Student: The site centres on a glutamate in a helix, with mostly nonpolar residues nearby. It belongs to a DUF3368 domain-containing protein from Cyanophyceae, and the binder is a nanobody.
Target sequence: MPNPQVIVNTSPLLYLHQVGYLELLQRLYSQILTPPAVIEELAIGKNKGIDVPNIQAIEWISITLVKSVSLIPAIIDLGQGEAEVLALGLENPGSLLIFDDQLARRIADL
Starting nanobody: QVQLVESGGGSVQAGGSLRLSCAASGNVGSLHRMGWFRQGPGKEREGVASINLELDIAYYTDSVKGRFTISQDNAKNTIYLQMNSLKPEDTAMYFCAGQVSPRGSPLVPEDYDYWGRGTQVTVSS

Backbone model:
Amino acid sequence: MPNPQVIVNTSPLLYLHQVGYLELLQRLYSQILTPPAVIEELAIGKNKGIDVPNIQAIEWISITLVKSVSLIPAIIDLGQGEAEVLALGLENPGSLLIFDDQLARRIADL
Amino acid sequence: QVQLVESGGGSVQAGGSLRLSCAASGNVGSLHRMGWFRQGPGKEREGVASINLELDIAYYTDSVKGRFTISQDNAKNTIYLQMNSLKPEDTAMYFCAGQVSPRGSPLVPEDYDYWGRGTQVTVSS
């Protein structure tokens, strides 16, 4: 069985990076996608002195742009990254969406 | 109100290079992102490259990655598009665009508020 494609938000990337297990995503999943909003959220954290991953330098993470007209709903208090992850999920059916660090924490415990 | 003025278009043979410039004037402090879009004959306007002005983070459509580079000069309120290894399919009217609020994807034309008049780029084989 092929490993699933995943679309990943900011906090799982940040958490796995900080605990030193970011590369486990590469082993667990066939394709790892993240939207531009996640990159920008990490850059803001870096400017505040937070130890963040340099996602743009990681060749196995695809920075993937939403291609259609913005469909991000304004009806809920989502962060920009969460909204773009949802939009990518709608454009890439069958993808696993990883919004928070609960899964990343379980991976780190293995 | 923001005005955007493109320059640097022209004709070039395939494999050649061009550098486009876009100077912003007016309420330029309101801009969050600037970018380049293009429209070929009979085609819809498509995103080419954009840059988050505060973070200096660039995004590119797949067909231009490795060939085009967007950059900015904050002192001049100007962005550039360095276009290398040009192909006939790059032939289009190139538009500069500006976005005042962070929303949507960086290469979706409907998310941009201000537009230049465009500069023609023609690549002959």
How do they meet?

Tutor: All structures and binding effects here are computed, not measured. Numbering runs sequentially along each chain, with no antibody scheme. The glutamate is target E40. It forms a salt bridge with binder R33 in CDR1 and hydrogen bonds with N52 and Y59 in CDR2, while CDR3 lies against target P36, L65, V66 and V69. Each candidate is compared with the baseline, the best design so far.

Student: Consider H32F in CDR1, where the histidine only grazes target E40. Does it raise, lower or preserve binding?

Tutor: It lowers predicted binding, and no reliable pose emerges. The histidine's faint contact does not explain why.

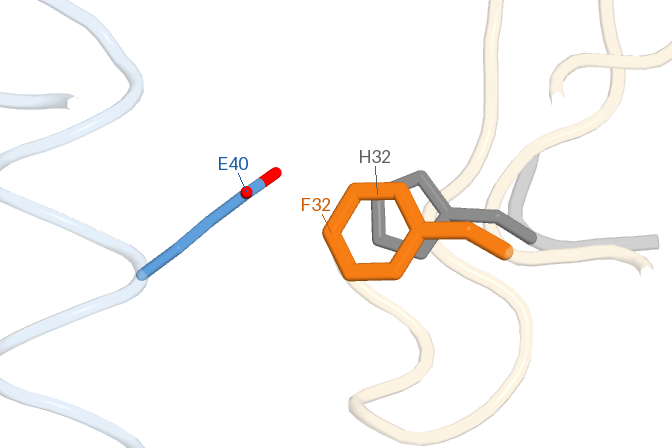
H32F beside target E40, with the old side chain gray, the new one orange and target residues blue. Only one of the repeated predictions is pictured each time, with dashes for its possible hydrogen bonds; the text counts only contacts that most of the models share.

Student: Binder L107 in CDR3 rests on target L65. Does the L107M variant bind more tightly than the baseline?

Tutor: Yes, it is predicted to bind more tightly, and it becomes the baseline. Methionine keeps the L65 contact. Binder Y59 now reaches target I63 and L65, and R103 hydrogen bonds to the backbone of target L78, though S105 lets go of V66 and P106 of L65. A flexible nonpolar side chain may help the loops settle.

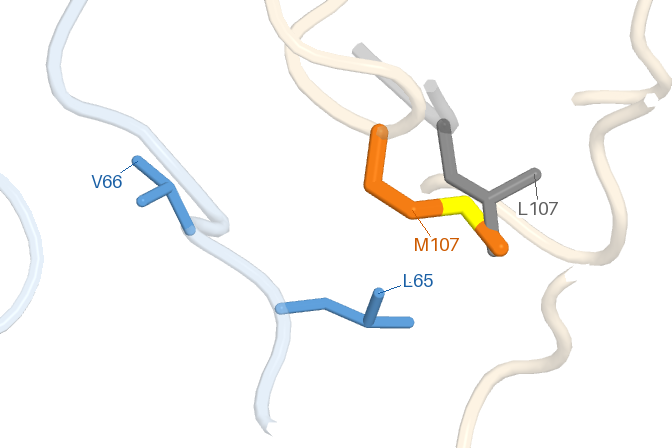
L107M with target L65 and V66.

Student: On this baseline H32 still just brushes target E40. Does H32F impair binding here?

Tutor: Yes, predicted binding is impaired. Phenylalanine hardly reaches E40 either. Binder I57 gains contact with E40, but D111 loses a hydrogen bond to target S70, so the cost may be indirect.

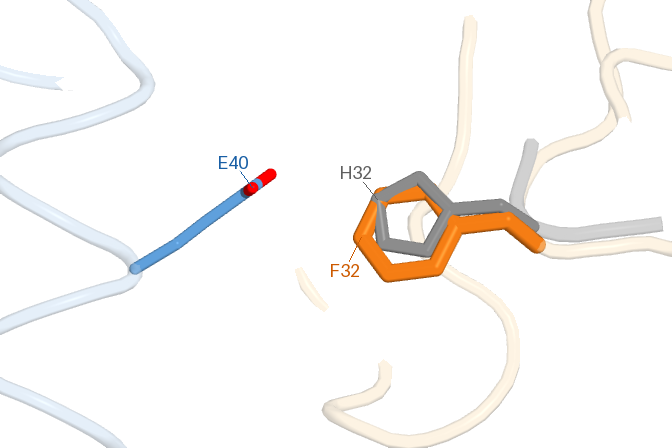
H32F near target E40.

Student: Binder N52 lies against target E40 and hydrogen bonds to it. Can I order N52L without worrying about losing binding?

Tutor: No, predicted binding drops sharply, with no dependable pose. Leucine is similar in size but cannot donate a side-chain hydrogen bond, which probably leaves the carboxylate short of a partner.

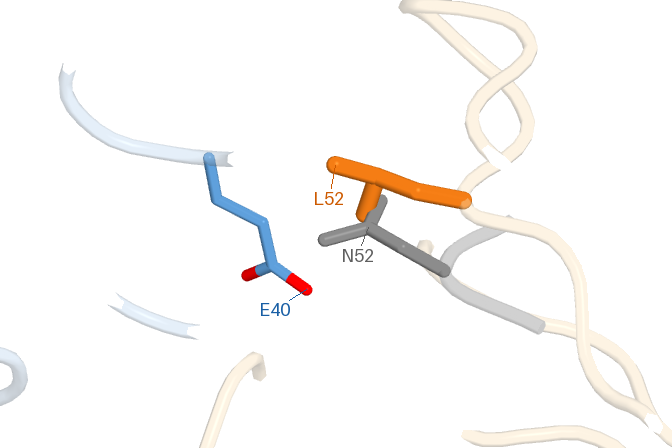
N52L with target E40.

Student: Binder G104 in CDR3 skims target L71 and I72. Is the G104D variant going to bind worse?

Tutor: Yes, far worse in the prediction, and its placement is uncertain. Aspartate adds bulk and charge near nonpolar residues, and the loop may also need a backbone shape that glycine allows.

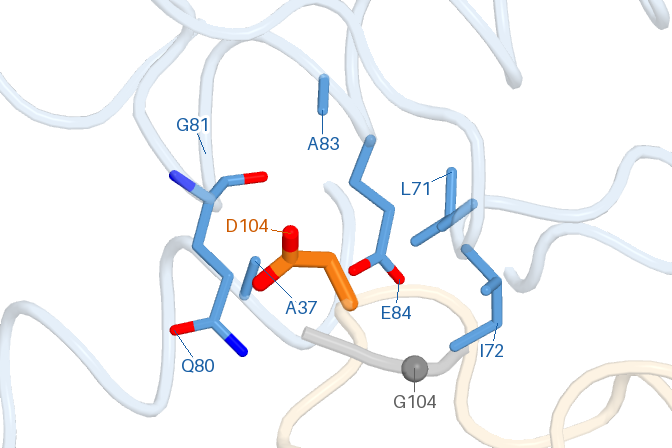
G104D overlaid on the baseline pose, near target L71, I72, Q80 and E84.

Student: Consider P106F, where the binder's proline sits on target P36. Which way does binding move?

Tutor: Predicted binding falls a long way. Phenylalanine touches both P36 and E40, but binder Y59 loses its hydrogen bond to the P36 backbone and its contacts with I63 and L65. The large ring seems to crowd the tyrosine.

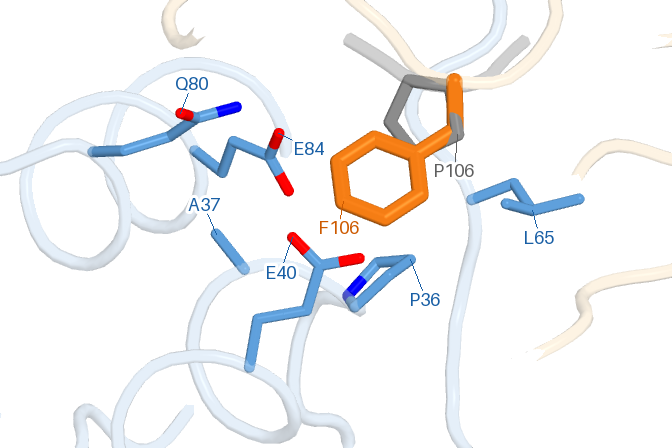
P106F among target P36, E40, L65 and E84.

Student: Binder S105 makes only glancing contact with target V66, L71 and E84. Does S105W bind more tightly than the baseline?

Tutor: No, modelled binding is weaker. Tryptophan covers target V66, A83, E84 and A87, but binder V108 leaves target S68 and D111 loses its hydrogen bond to S70. Filling this space apparently displaces the rest of CDR3.

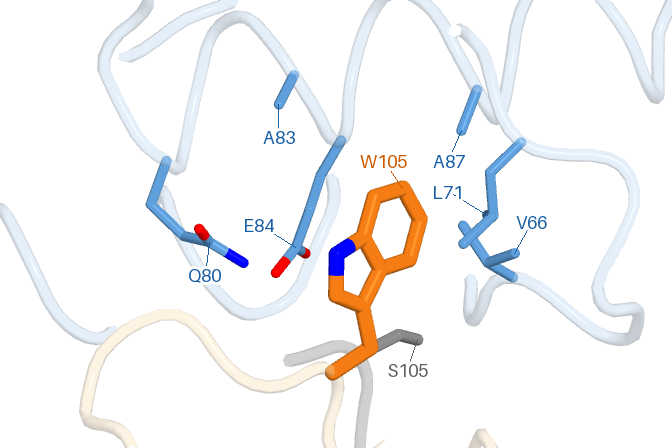
S105W with target V66, A83, E84 and A87.

Student: Binder D111 contacts target S70 and I72, and hydrogen bonds to S70 and the L71 backbone. Does D111I impair binding?

Tutor: Yes, according to the prediction. Isoleucine finds no lasting contact. Binder S105 and E110 pick up target V66 and V69, but R103 loses its bond to L78 and V108 leaves V66 and S68. The target loop probably favors a side chain that can hydrogen bond to it.

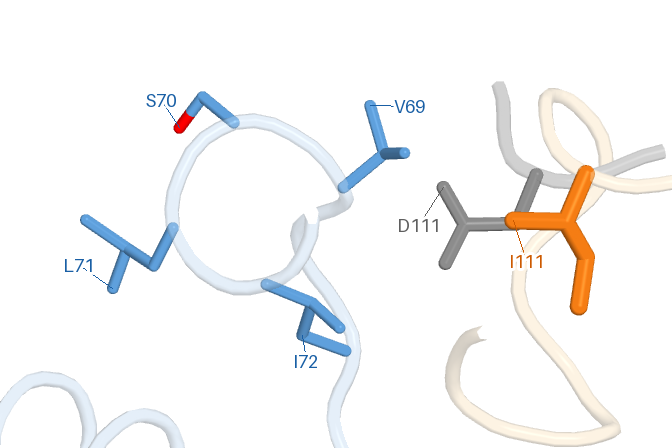
D111I beside target V69, S70, L71 and I72.

Student: Back to binder P106, resting on target P36. Can I order P106K and expect to keep binding?

Tutor: No, binding is expected to drop steeply, and no convincing pose forms. Although acidic target residues are nearby, a long, charged side chain seems ill suited to this tight spot.

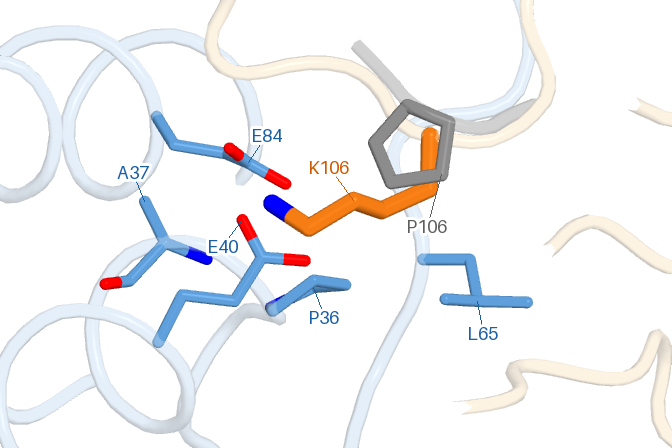
P106K overlaid on the baseline pose, near target P36, E40 and E84.

Student: Binder L55 in CDR2 lies across target E40, A43 and I44. Is L55K going to bind worse?

Tutor: Yes, much worse by prediction, with no settled pose. Lysine might seem a match for E40, but it probably puts charge over the nonpolar helix face formed by A43 and I44.

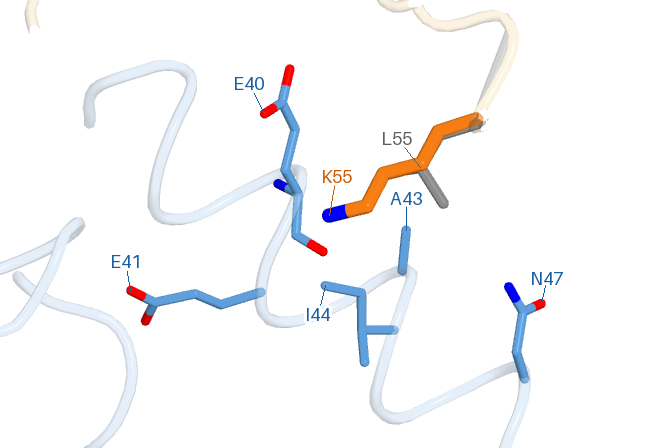
L55K overlaid on the baseline pose, with target E40, A43 and I44.

Student: Consider S105G, removing the serine side chain that grazes target V66, L71 and E84. Does it raise, lower or preserve binding?

Tutor: It lowers predicted binding greatly, leaving the pose in doubt. Such light contacts do not account for that. Perhaps a glycine next to binder G104 makes the loop too flexible.

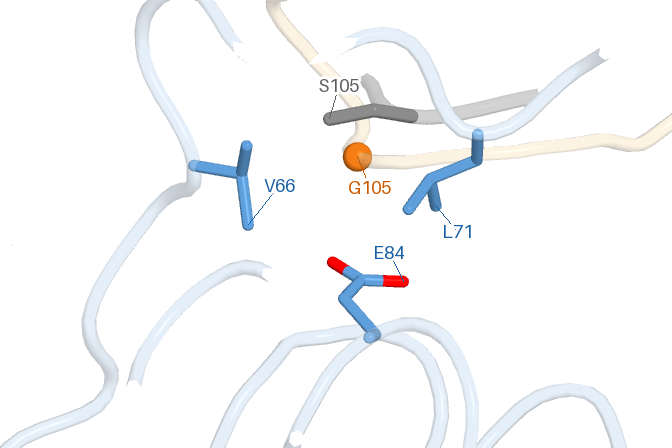
S105G overlaid on the baseline pose, near target V66, L71 and E84.

Student: With P106V replacing the proline on target P36, does the variant bind more tightly than the baseline?

Tutor: Yes, it is computed to bind more tightly, and P106V is carried forward. Valine still rests on P36 and no other contact changes, so the contacts do not explain the gain. Being compact and nonpolar, it plausibly fits where phenylalanine and lysine do not.

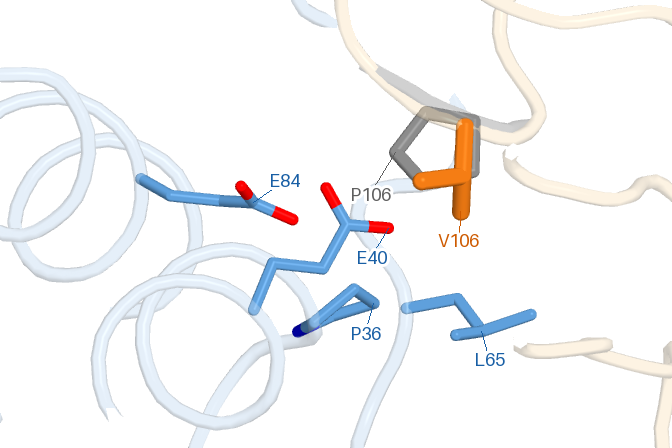
P106V with target P36, E40 and L65.

Student: This candidate combines R33Y, P102Y and D111S. Binder R33 forms the salt bridge to target E40, P102 grazes Q80, and D111 hydrogen bonds to S70. Does the set impair binding?

Tutor: Yes, modelled binding is impaired. Y33 hydrogen bonds to E40, and Y102 contacts Q80 and bonds to E84, but S111 only brushes V69 and binder V108 leaves V66 and S68. Losing the salt bridge and the S70 bond may outweigh the gains, though no single substitution can be blamed.

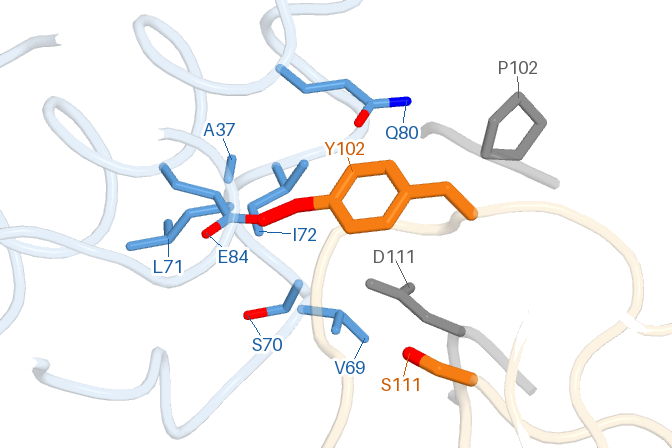
P102Y and D111S with target V69, S70, Q80 and E84.

Student: Binder R33 pairs with target E40, R103 here lightly touches L71, I75 and Q80, and V106 sits on P36. Can I order R33H, R103D and V106W together without losing binding?

Tutor: No, a large drop is predicted, with no trustworthy pose. Histidine is shorter than arginine and mostly neutral, aspartate reverses a charge, and tryptophan adds bulk where phenylalanine fares poorly. Any could contribute.

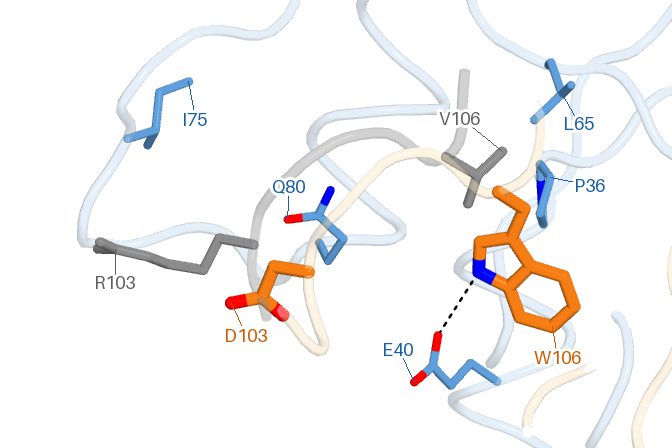
V106W and R103D with target P36, E40, I75 and Q80.

Student: What about R33L, Y59K and P102T? Besides the R33 salt bridge and P102's light touch on target Q80, this changes Y59, which contacts P36, E40, I63 and L65 and hydrogen bonds to E40 and the P36 backbone. Is it going to bind worse?

Tutor: Yes, it is predicted to be far worse, and no clear pose appears. Removing both the arginine and the tyrosine from E40 is a likely cause, but their effects cannot be separated from each other or from P102T.

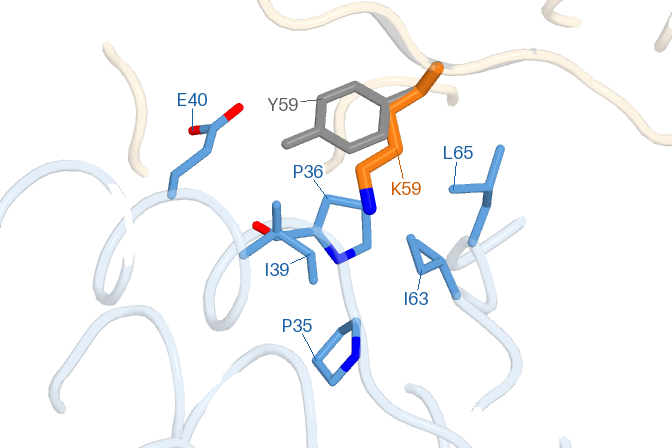
Y59K overlaid on the baseline pose, with target P36, E40, I63 and L65.

Student: Consider L55E, at the leucine covering target E40, A43 and I44. What happens to binding?

Tutor: The prediction lowers it sharply, again without a reliable pose. Glutamate may repel E40, but since lysine also fares badly, the simpler inference is that this patch favors a nonpolar partner.

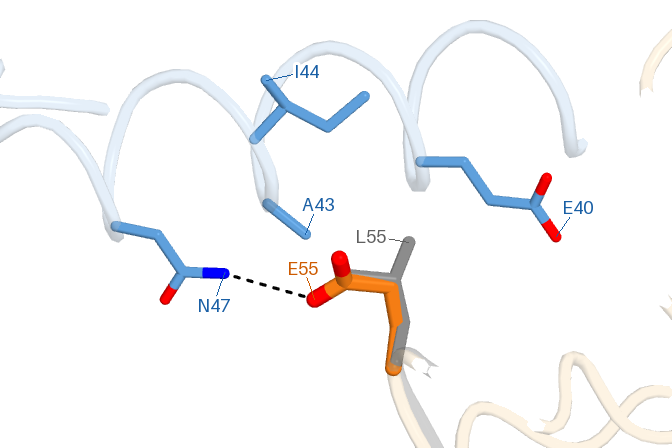
L55E with target E40, A43 and I44.

Student: Take R33T, L55Y and I57M together. Binder R33 pairs with target E40, L55 covers E40, A43 and I44, and I57 rests on I39. Is binding tighter than the baseline's?

Tutor: No, computed binding is much weaker and the pose is unresolved. Threonine cannot form the salt bridge, and the other substitutions reshape the surface facing the helix. Their separate effects are unknown.

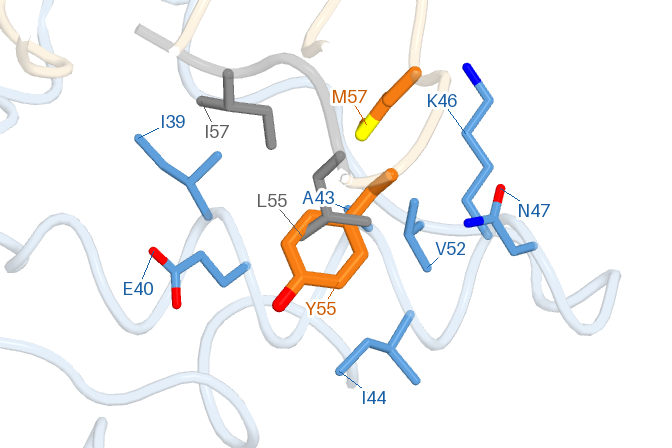
L55Y and I57M with target I39, E40, A43 and I44.

Student: In CDR3, binder Q99 and D113 have no lasting target contact, while D111 touches and hydrogen bonds to target S70. Does combining Q99R, D111Y and D113N impair binding?

Tutor: No, it improves predicted binding, and all of them enter the baseline. Y111 lies against target V69 and P73 and hydrogen bonds to the S70 backbone. Binder R103 gains a bond to the P73 backbone, and S105 touches V66 as V108 leaves it. Tyrosine offers packing plus the hydrogen bonding that isoleucine lacks, which may help. R99 and N113 stay out of contact, but they make the loop more positive and could share the credit.

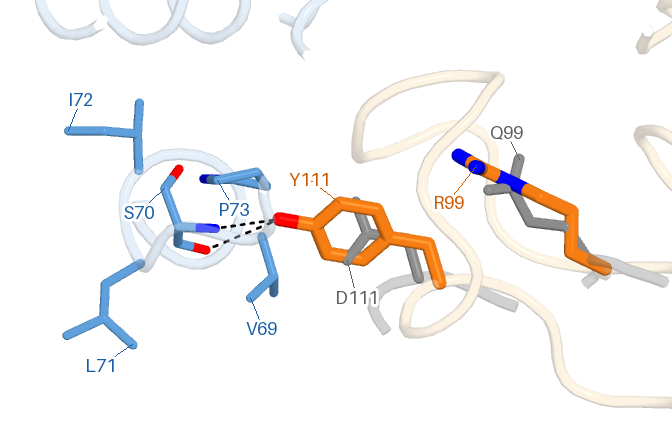
D111Y and Q99R with target V69, S70 and P73.

Student: Can I order R33Y alone, replacing the arginine that pairs with target E40, without worrying about binding?

Tutor: No, predicted binding drops heavily. Tyrosine touches E40 and hydrogen bonds to it, yet binder Y59 loses target I63 and its bond to the P36 backbone, and R103 loses its bond to P73. A neutral hydrogen bond apparently cannot replace the charge pair.

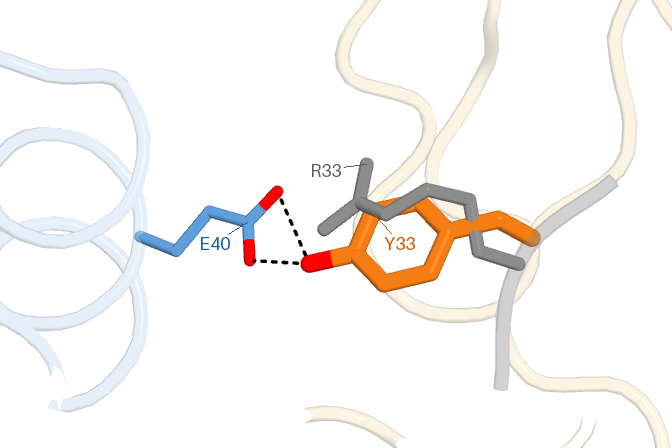
R33Y with target E40.

Student: Which design comes out best overall?

Tutor: The one carrying L107M, P106V, Q99R, D111Y and D113N, all in CDR3. It is predicted to bind far better than the start, with a confidently modelled interface.
Final nanobody: QVQLVESGGGSVQAGGSLRLSCAASGNVGSLHRMGWFRQGPGKEREGVASINLELDIAYYTDSVKGRFTISQDNAKNTIYLQMNSLKPEDTAMYFCAGRVSPRGSVMVPEYYNYWGRGTQVTVSS

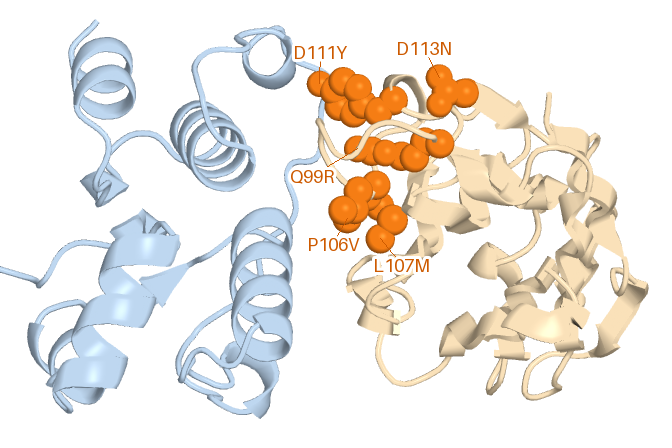
The final complex, with the target pale blue, the binder pale orange and side chains that differ from the start as orange spheres.

Student: So what does this target want from a binder?

Tutor: The predictions favor surrounding target E40 with a positive charge from binder R33 and hydrogen bonds from N52 and Y59. Beside it, they favor nonpolar cover, with L55 over target A43 and I44 and I57 on I39.

In CDR3 they favor a compact nonpolar residue such as V106 on target P36, and methionine at 107 against L65. The best design also has Y111 and V108 along the target loop around V69, with R103 bonding to the backbone of P73, I75 and L78.

They argue against losing the E40 salt bridge or the hydrogen bond from 52, placing either charge at 55, putting long or bulky side chains at 106, or using isoleucine at 111. They also favor leaving H32, G104 and S105 alone, since even lightly touching residues can be costly to replace.